# Substitutions in a nanobody against acyl-protein thioesterase 1

Target, acyl-protein thioesterase 1 from Fibularhizoctonia psychrophila: MEAVSKHSATIVFVHGLGDSGFGMKHIAETFQANPALKHIKWVLPHAPGRAVTANRGKAMPAWFDVVEFGSTDKEDETGMLETVSYLNGLIEKEVGAGVPPERVVLGGFSQGGAMTLLTGLTNERRLGGLVVLSGRLPLLNKFKSVTAPHSARMPIFWGHGTSDAMITYQRADESVDFLTKELGFSRSAGAVTGLEFHPYAHMGHSTSPQELTDLAAWLKRVVPDARASCDAIQLDPRTDDWLR

Starting binder, a 125-residue nanobody (VHH): QVQLQESGGGLVQAGGSLRLSCAASGGTSSILAMGWFRQAPGKEREFVAASDYYKDRTYYADSVRGRFTISRDNAKNTVYLEMNSLKPEDTAVYYCAATKYLLFDSSSEEEYDFWGQGTQVTVSS

In silico complex, binder last:
Amino acid sequence: MEAVSKHSATIVFVHGLGDSGFGMKHIAETFQANPALKHIKWVLPHAPGRAVTANRGKAMPAWFDVVEFGSTDKEDETGMLETVSYLNGLIEKEVGAGVPPERVVLGGFSQGGAMTLLTGLTNERRLGGLVVLSGRLPLLNKFKSVTAPHSARMPIFWGHGTSDAMITYQRADESVDFLTKELGFSRSAGAVTGLEFHPYAHMGHSTSPQELTDLAAWLKRVVPDARASCDAIQLDPRTDDWLR
Amino acid sequence: QVQLQESGGGLVQAGGSLRLSCAASGGTSSILAMGWFRQAPGKEREFVAASDYYKDRTYYADSVRGRFTISRDNAKNTVYLEMNSLKPEDTAVYYCAATKYLLFDSSSEEEYDFWGQGTQVTVSS
């Protein structure tokens, strides 16, 4: 958790299927050690145990059932919507504690990335941004009809390995194409808005040091340390309000 | 059906090195992990190392950590075991194993669905 002196932003970061927290824990620790990002509180929720059909029915932490690995036709919509309700509750808790919605980032890896998209793009609040690591769009046939107004105004960071065997790079590319062509997102690089898509050569269904470096730079842009801005001498009284 | 073929075994002096390879064929797009087990004469088969394609993780038995390195070629569905600083107690038949499922306990034989025929590694003192 953390001896955080004071935070002005929150990231809710959703782990992947069956995760024991190892990869996600190291991500949070890496960013908490970065002086430019120490103002960000990390909330790492735990999925309930579910029997996972695609994995011999074994019970494991899962946000929704995976009926068949790689299938787009057999999705556990009920489990996904239960998770959306839970994650929205976490977001509302942070907002109720005084973090503005535009300073709350939702992110996730793999299954958690899918839940990030479904939750973030259907939430009535405009969040600070969405982080998708090795994820995909869930419920594609229904997605456009359920997205909230203003959803395309949220910045997205999407990182994906070109060698990902679990969620193929082609699937990620098709998801990004849908976001831009059907949901109105604009592609970006190094900006505070739009969809920033990063392919990582030779990376599998994983993270990498380069991906985490790029994510750190993105977080600095979309949820900058407001205290650092306030400590600087400002000659333009409007610089603080219009980018939030 | 997935088939696994080991190669690279042989006789080596203590302190030496060997590299084992395991090529997978037949239905390989569904493989989620590959690993190595070994069985010395009169002993139960024991875990050596595994490469988990989910999160790109690697696992090692304590007895080989720091001496052995597992790696894979994503394009060739081949896993490698680089064995350095070999000891006589590393003498065993080495088996390649694979699974179509996510690993919970990489050291458990029951998590692996497919097995190679094995390759002999003999380390002379």
């Amino acid at each position: 958790m953390e001896a955080v002196s004071k935070h002005s932003a929150t990231i809710v970061f959703v782990h992947g299927l069956g995760d024991s927290g190892f990869g996600m824990k190291h991500i949070a620790e890496t960013f908490q050690a970065n002086p430019a990002l120490k103002h960000i509180k990390w909330v790492l929720p735990h999925a309930p145990g579910r029997a996972v059909t695609a994995n011999r029915g074994k019970a494991m932490p899962a946000w929704f059932d995976v009926v068949e690995f790689g299938s787009t036709d057999k999705e556990d919509e009920t489990g996904m919507l239960e998770t959306v309700s839970y994650l929205n509750g976490l977001i509302e808790k942070e907002v109720g504690a005084g973090v503005p919605p535009e300073r709350v980032v939702l992110g996730g890896f793999s299954q958690g990335g899918a839940m990030t998209l479904l939750t973030g793009l259907t939430n009535e609040r405009r969040l600070g941004g969405l982080v998708v690591l090795s994820g995909r769009l869930p419920l594609l046939n229904k997605f456009k009809s359920v997205t909230a107004p203003h959803s395309a105004r949220m910045p997205i960071f999407w990182g994906h390995g070109t060698s990902d065997a679990m969620i193929t790079y082609q699937r990620a590319d098709e998801s990004v194409d849908f976001l831009t062509k059907e949901l109105g997102f604009s592609r970006s690089a190094g900006a505070v808005t739009g969809l920033e898509f990063h392919p990582y050569a030779h990376m599998g269904h994983s993270t990498s040091p380069q991906e985490l470096t790029d994510l750190a730079a993105w977080l600095k842009r979309v949820v900058p340390d407001a205290r650092a801005s306030c400590d600087a001498i400002q000659l333009d009284p409007r610089t603080d309000d219009w980018l939030r | 059906q997935v088939q696994l073929q080991e190669s690279g075994g042989g006789l080596v002096q203590a302190g030496g090195s060997l590299r084992l390879s395991c090529a997978a064929s037949g239905g390989t797009s569904s493989i989620l992990a590959m690993g190595w087990f070994r069985q010395a004469p009169g002993k139960e088969r024991e875990f050596v190392a595994a490469s988990d394609y989910y999160k790109d993780r690697t696992y090692y038995a304590d007895s080989v950590r720091g001496r052995f390195t597992i790696s894979r070629d994503n394009a060739k569905n081949t896993v490698y075991l680089e064995m350095n600083s070999l000891k006589p107690e590393d003498t065993a038949v080495y088996y390649c194993a694979a699974t179509k499922y996510l690993l919970f306990d990489s050291s458990s034989e029951e998590e692996y669905d497919f097995w190679g025929q094995g390759t002999q590694v003999t380390v002379s003192s």

The site consisted mostly of target loops. In the starting complex, binder L32 in CDR1 and Y54 in CDR2 met a hydrophobic patch that included target L17, F69 and M166, while binder K55 reached target D19 and H205. CDR3 lay along target A54 to M60, with salt bridges from binder E111 to target K58 and from binder D113 to target R56.

Numbering is sequential along each chain and follows no antibody scheme. All structures and binding outcomes were computed, not measured.

## 1. L32V

Consider L32V in CDR1, which was predicted to improve binding. Valine kept the leucine's contacts with target F69 and M166, and the differences lay elsewhere. Binder S30, Y54 and D56 gained contacts with target E68, F69 and G204, respectively, while target N55 lost its packing with binder Y101 and its hydrogen bond to the binder L102 backbone. The shorter side chain may have let the loops settle differently around the hydrophobic patch. This mutant became the reference, the design on which further substitutions were made.

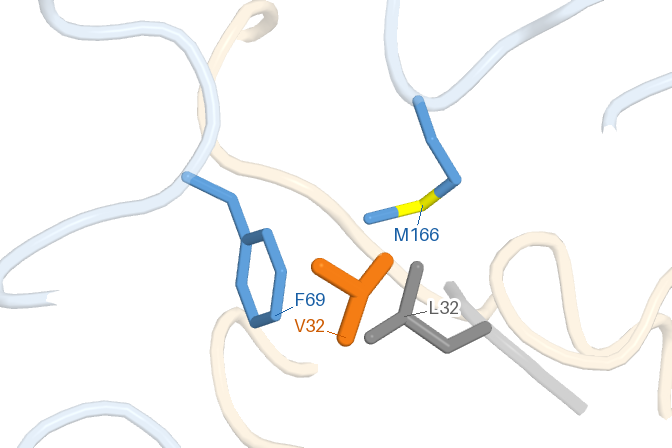
L32V, with the old side chain in gray, the new one in orange, and target F69 and M166 in blue. Throughout, dashed lines are the polar contacts of just the one model drawn; the text counts only contacts that most of the models share.

## 2. Y54M

In the prediction, the Y54M mutant seemed to bind far less strongly than the reference. The CDR2 tyrosine had rested against target L17, F69 and M166 and hydrogen-bonded to the L17 backbone. Methionine retained F69 and M166 but lost its hold on L17. A flexible chain was probably a poor replacement for a broad, rigid ring spanning the patch. Binder Y101 and L102 recovered their contacts with target N55, but the mutant was not kept.

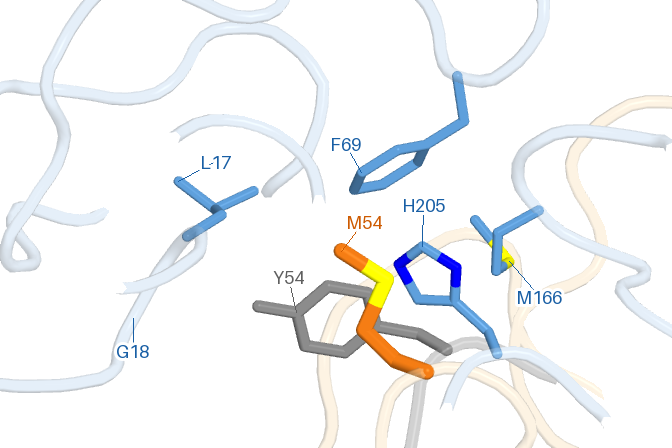
Y54M among target L17, G18, F69, M166 and H205.

## 3. S29T

Once S29T was introduced, binding was expected to stay level with the reference. Serine and threonine at this CDR1 position both only grazed target F69 and G70, so the extra methyl group apparently found little surface to bury. The reference kept S29.

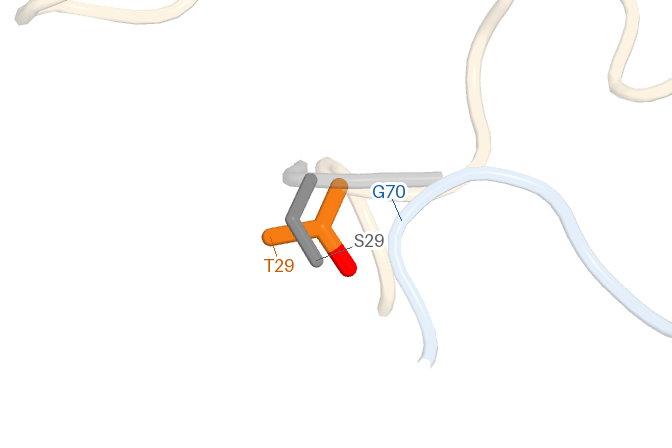
S29T beside target G70.

## 4. D56Q

As far as predicted binding went, D56Q was strongly detrimental. The CDR2 aspartate had sat against target G204 and S206 and hydrogen-bonded to S206. Glutamine is longer and uncharged, and may have been unable to reproduce that close polar fit. The mutant could not be placed reliably on the target, so its contacts offered no check on this idea. The reference stood.

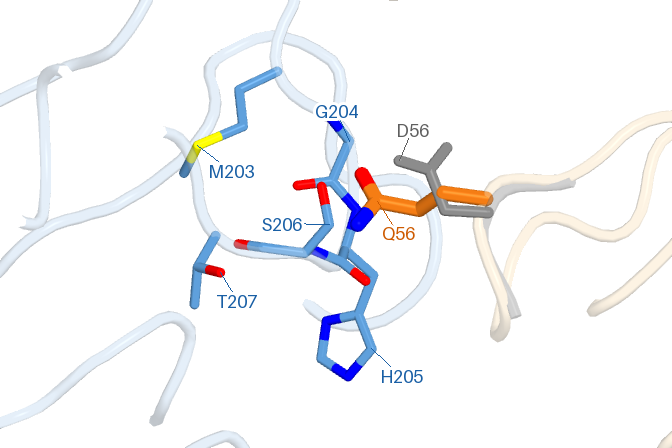
D56Q laid onto the earlier design's pose, near target M203 to T207.

## 5. F104L and Y112D

Consider F104L with Y112D, both in CDR3, which together were predicted to worsen binding greatly. Binder F104 had only brushed target K58, and binder Y112 had made no consistent contact. No dependable binding pose emerged for the mutant, and those sparse earlier contacts did not explain so large a loss. One or both rings might have supported the shape of CDR3. Neither substitution was kept.

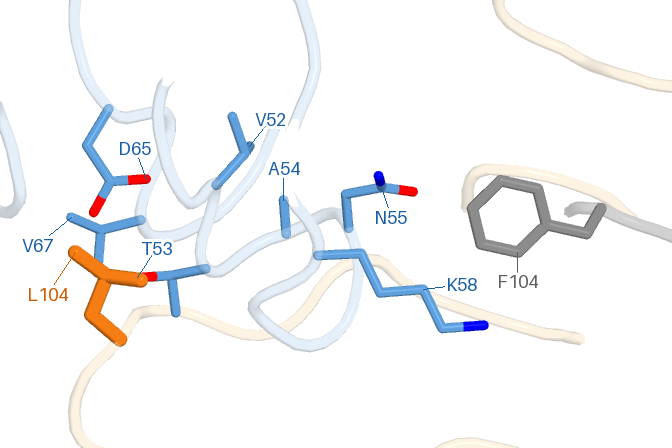
F104L laid onto the earlier design's pose, with target residues including A54, N55 and K58.

## 6. E110M

The modelled E110M mutant seemed to bind about as strongly as the reference. This CDR3 glutamate had been at the very edge of contact with target R56, and methionine formed no lasting interaction. Despite the nearby arginine, the acid apparently contributed little. The reference was unchanged.

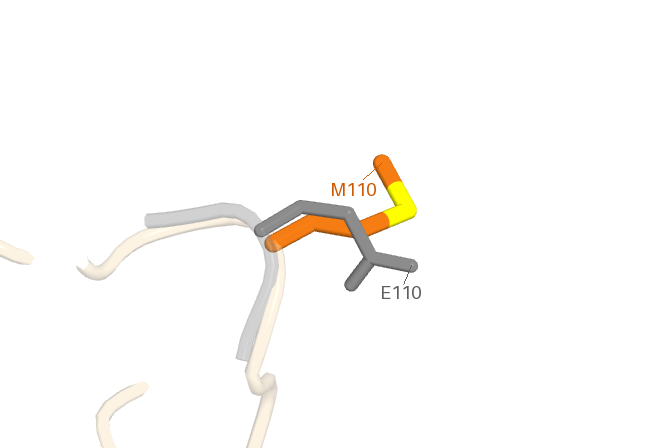
E110M, with no target residue close enough to be drawn.

## 7. S30L and Y54F

Once S30L and Y54F were combined, binding was expected to increase relative to the reference. In CDR1, serine had contacted target E68, whereas leucine lay against the hydrophobic target residues F69 and M166. In CDR2, phenylalanine gave up the hydrogen bond to target L17 and the contact with F69, but kept its ring against L17 and M166. Binder Y101 and L102 regained their interactions with target N55, while some other contacts lapsed.

Added hydrophobic burial plausibly outweighed the losses, though neither substitution could be credited alone. The tyrosine hydroxyl was dispensable, at least in this pairing. Both substitutions joined L32V in the new reference.

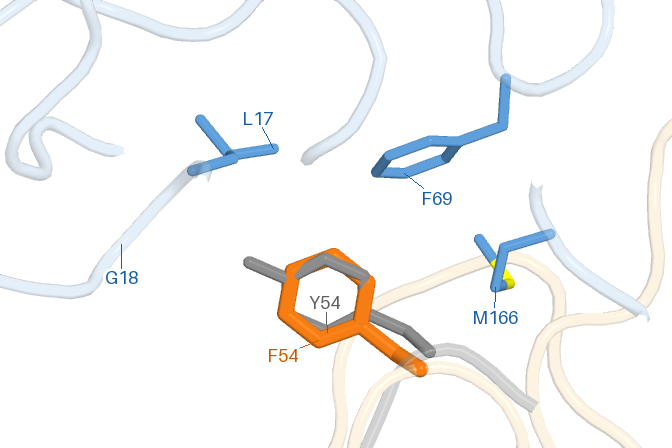
Y54F with target L17, G18, F69 and M166.

## 8. D56I and F104D

For predicted binding, D56I with F104D was highly detrimental. Binder D56 had fitted against target G204, H205 and S206, hydrogen-bonding to the G204 backbone and to S206. Isoleucine, whose side chain cannot form such bonds, ended up against target D19 in a shifted pose, and binder F54 lost target L17. In CDR3, the new D104 did form a salt bridge with target K58. Loss of the polar anchor at binder position 56 seemed the likelier cause, although the pair did not isolate it. Both substitutions were dropped.

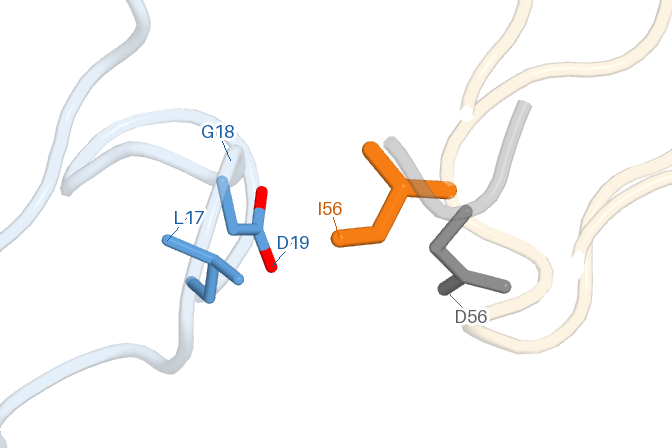
D56I near target L17, G18 and D19, with the old binder laid onto the new pose.

## 9. F54S and Y101W

Consider F54S with Y101W, a pair that sharply worsened computed binding. In CDR2, the small serine still touched target M166 but no longer reached L17. In CDR3, tryptophan kept the tyrosine's contacts with target A54 and R56 but lost N55. Binder D56 also parted from target H205. Losing target L17 echoed Y54M and again suggested a need for the ring, although the bulkier tryptophan may have shared the blame. The reference stood.

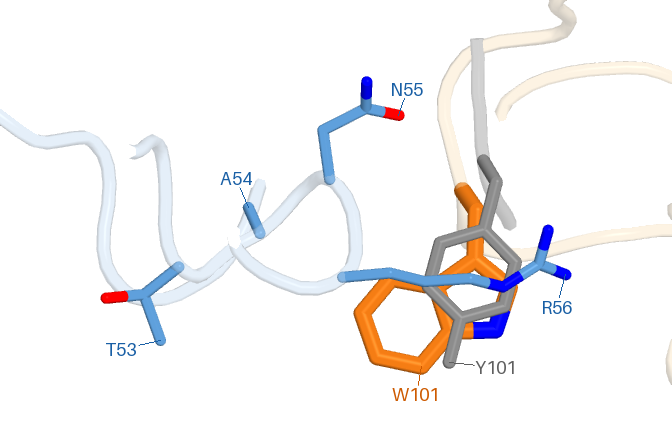
Y101W beside target T53, A54, N55 and R56.

## 10. F54K and Y101R

The mutant carrying F54K and Y101R appeared, by prediction, to bind far more weakly than the reference. Its placement on the target was too uncertain for contacts to be read. Lysine would put a charge where a ring had covered hydrophobic target L17 and M166, and arginine would bring a positive charge close to target R56. Either could have been costly, and neither was carried forward.

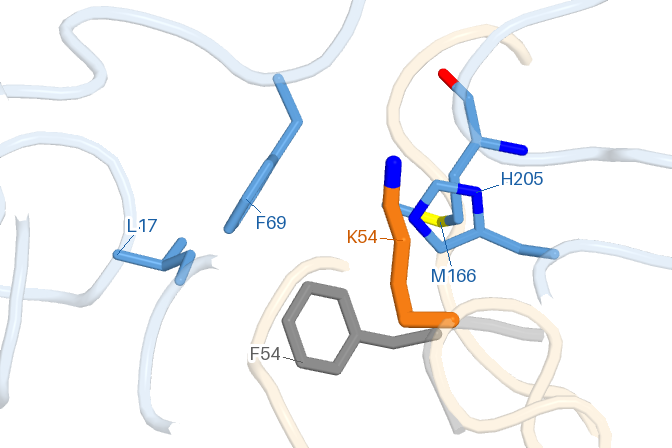
F54K laid onto the earlier design's pose, among target L17, F69, M166 and H205.

## 11. Y53K

Once Y53K was made in CDR2, binding was expected to fall far below that of the reference. Lysine kept the tyrosine's contact with target A165 and added M166, so the local contacts did not explain the drop. Elsewhere, despite some gains, binder D56 lost target H205, binder Y101 lost target N55, and binder framework residue R72 lost its hydrogen bond to the target S163 backbone. A charge beside the hydrophobic patch may have been unfavorable, or may have unsettled the wider fit. The reference kept Y53.

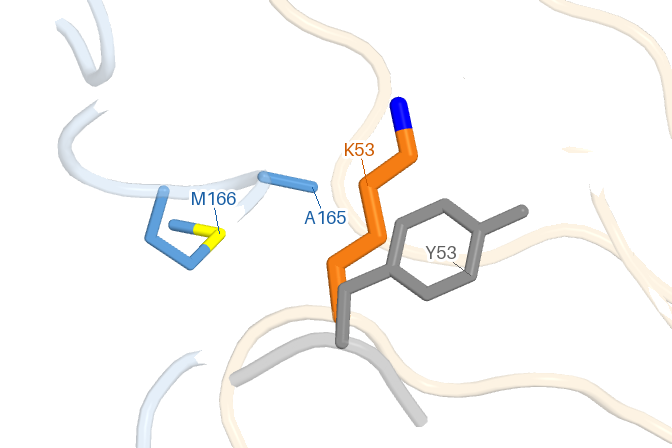
Y53K next to target A165 and M166.

## 12. Y101F

As far as modelled binding went, Y101F was neutral. Phenylalanine lay along target A54, N55 and R56 just as tyrosine had, suggesting that the ring did the work at this CDR3 position and the hydroxyl added little. The reference kept Y101.

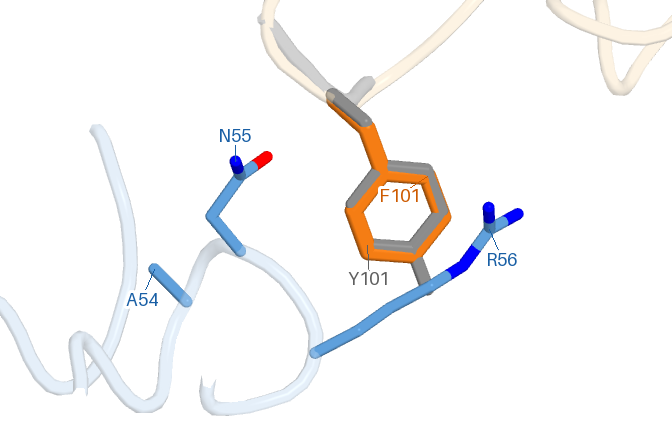
Y101F alongside target A54, N55 and R56.

## 13. F104E

Consider F104E, which was predicted to strengthen binding. The CDR3 phenylalanine had made only glancing contact with target K58, whereas glutamate formed a salt bridge with it. No other contacts changed, so charge pairing was the likely source of the gain. Aspartate had formed the same bridge in mutant 8, which added to the suspicion that D56I had caused that loss. F104E was carried into the reference.

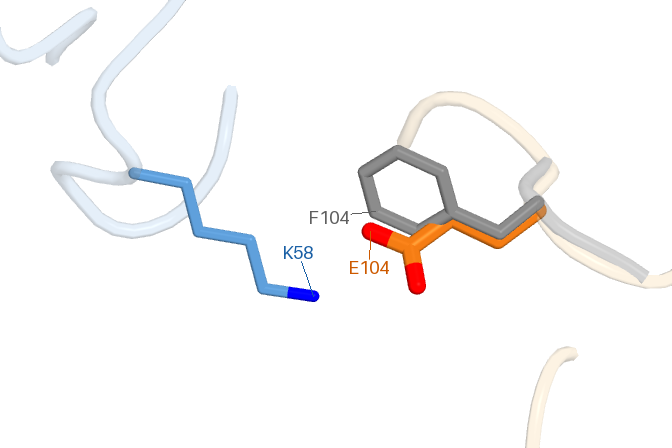
F104E beside target K58.

## 14. D56E and D113T

The mutant with D56E and D113T seemed, as modelled, to bind less strongly than the reference. In CDR2, glutamate stayed against target G204, H205 and S206, but exchanged the hydrogen bonds to G204 and S206 for one to the H205 backbone. Keeping the charge thus did not preserve the bonding pattern. In CDR3, threonine lost the salt bridge to target R56, and binder N74 also lost its packing against target A165. Either substitution could have accounted for the decline, and both were set aside.

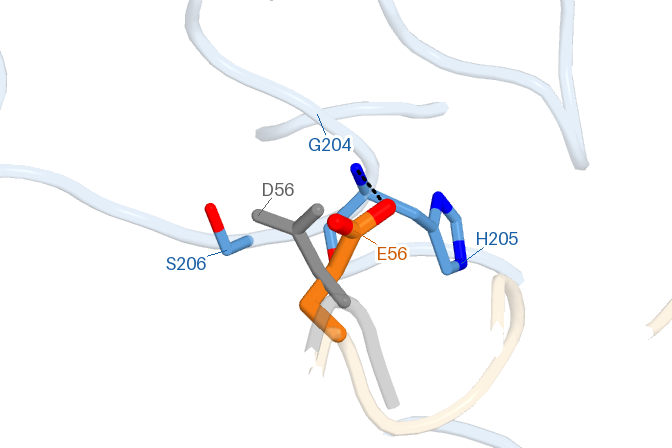
D56E with target G204, H205 and S206.

## 15. V32R and Y53F

Once V32R and Y53F were introduced together, binding was expected to decrease greatly relative to the reference. In CDR1, arginine still contacted target F69 and M166, while in CDR2 phenylalanine left target A165 and only skimmed M166 and H205. The pose moved, separating binder L30 from target G70 and binder D56 from target G204 and H205. A long, charged side chain on the hydrophobic patch was a plausible cause, but an effect of the missing hydroxyl could not be excluded. The reference stood.

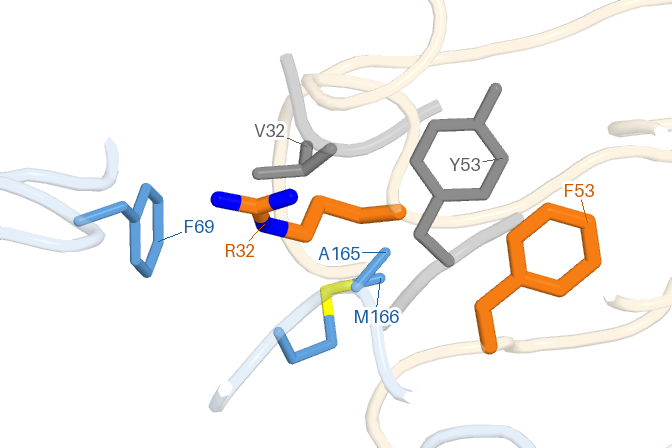
V32R and Y53F with target F69, A165 and M166.

## The resulting design and the target's preferences

The best design was mutant 13, carrying S30L, L32V, Y54F and F104E: QVQLQESGGGLVQAGGSLRLSCAASGGTSLIVAMGWFRQAPGKEREFVAASDYFKDRTYYADSVRGRFTISRDNAKNTVYLEMNSLKPEDTAVYYCAATKYLLEDSSSEEEYDFWGQGTQVTVSS

It was predicted to bind far better than the starting nanobody, and its interface was modelled with confidence.

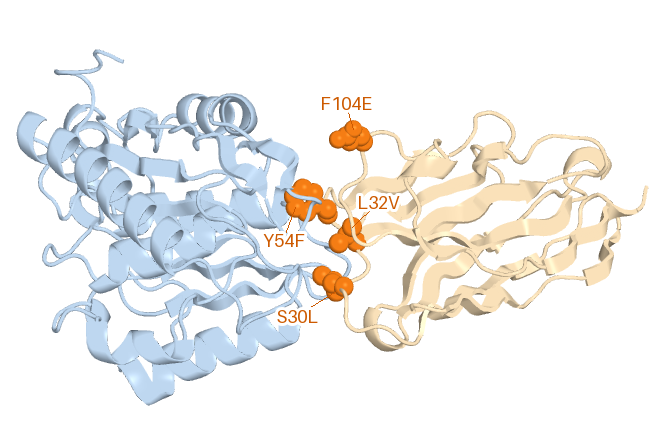
The whole final complex, with the target in pale blue, the binder in pale orange and the side chains that differ from the start as orange spheres.

The predictions favored nonpolar side chains over target L17, F69 and M166: a compact valine at binder position 32, and leucine at 30 paired with phenylalanine at 54, whose ring reached target L17. Beside that patch, they favored binder Y53 against target A165 and the short binder D56 hydrogen-bonded to target G204 and S206. Binder framework residues R72 and N74 bonded to the target S163 backbone, though neither was varied.

In CDR3, the predictions favored tyrosine or phenylalanine at position 101 along target A54 to R56, and glutamate at 104 opposite target K58. The best design also retained binder L102 against target N55, M60 and F69, and binder D113 paired with target R56. Substitutions at the peripheral binder positions 29 and 110 made little difference.

The predictions argued against losing the ring at binder position 54, replacing D56 or putting lysine at 53. On the weaker evidence of paired substitutions, they also discouraged positive charges at binder positions 32, 54 and 101, and called for caution in replacing binder Y112 or D113.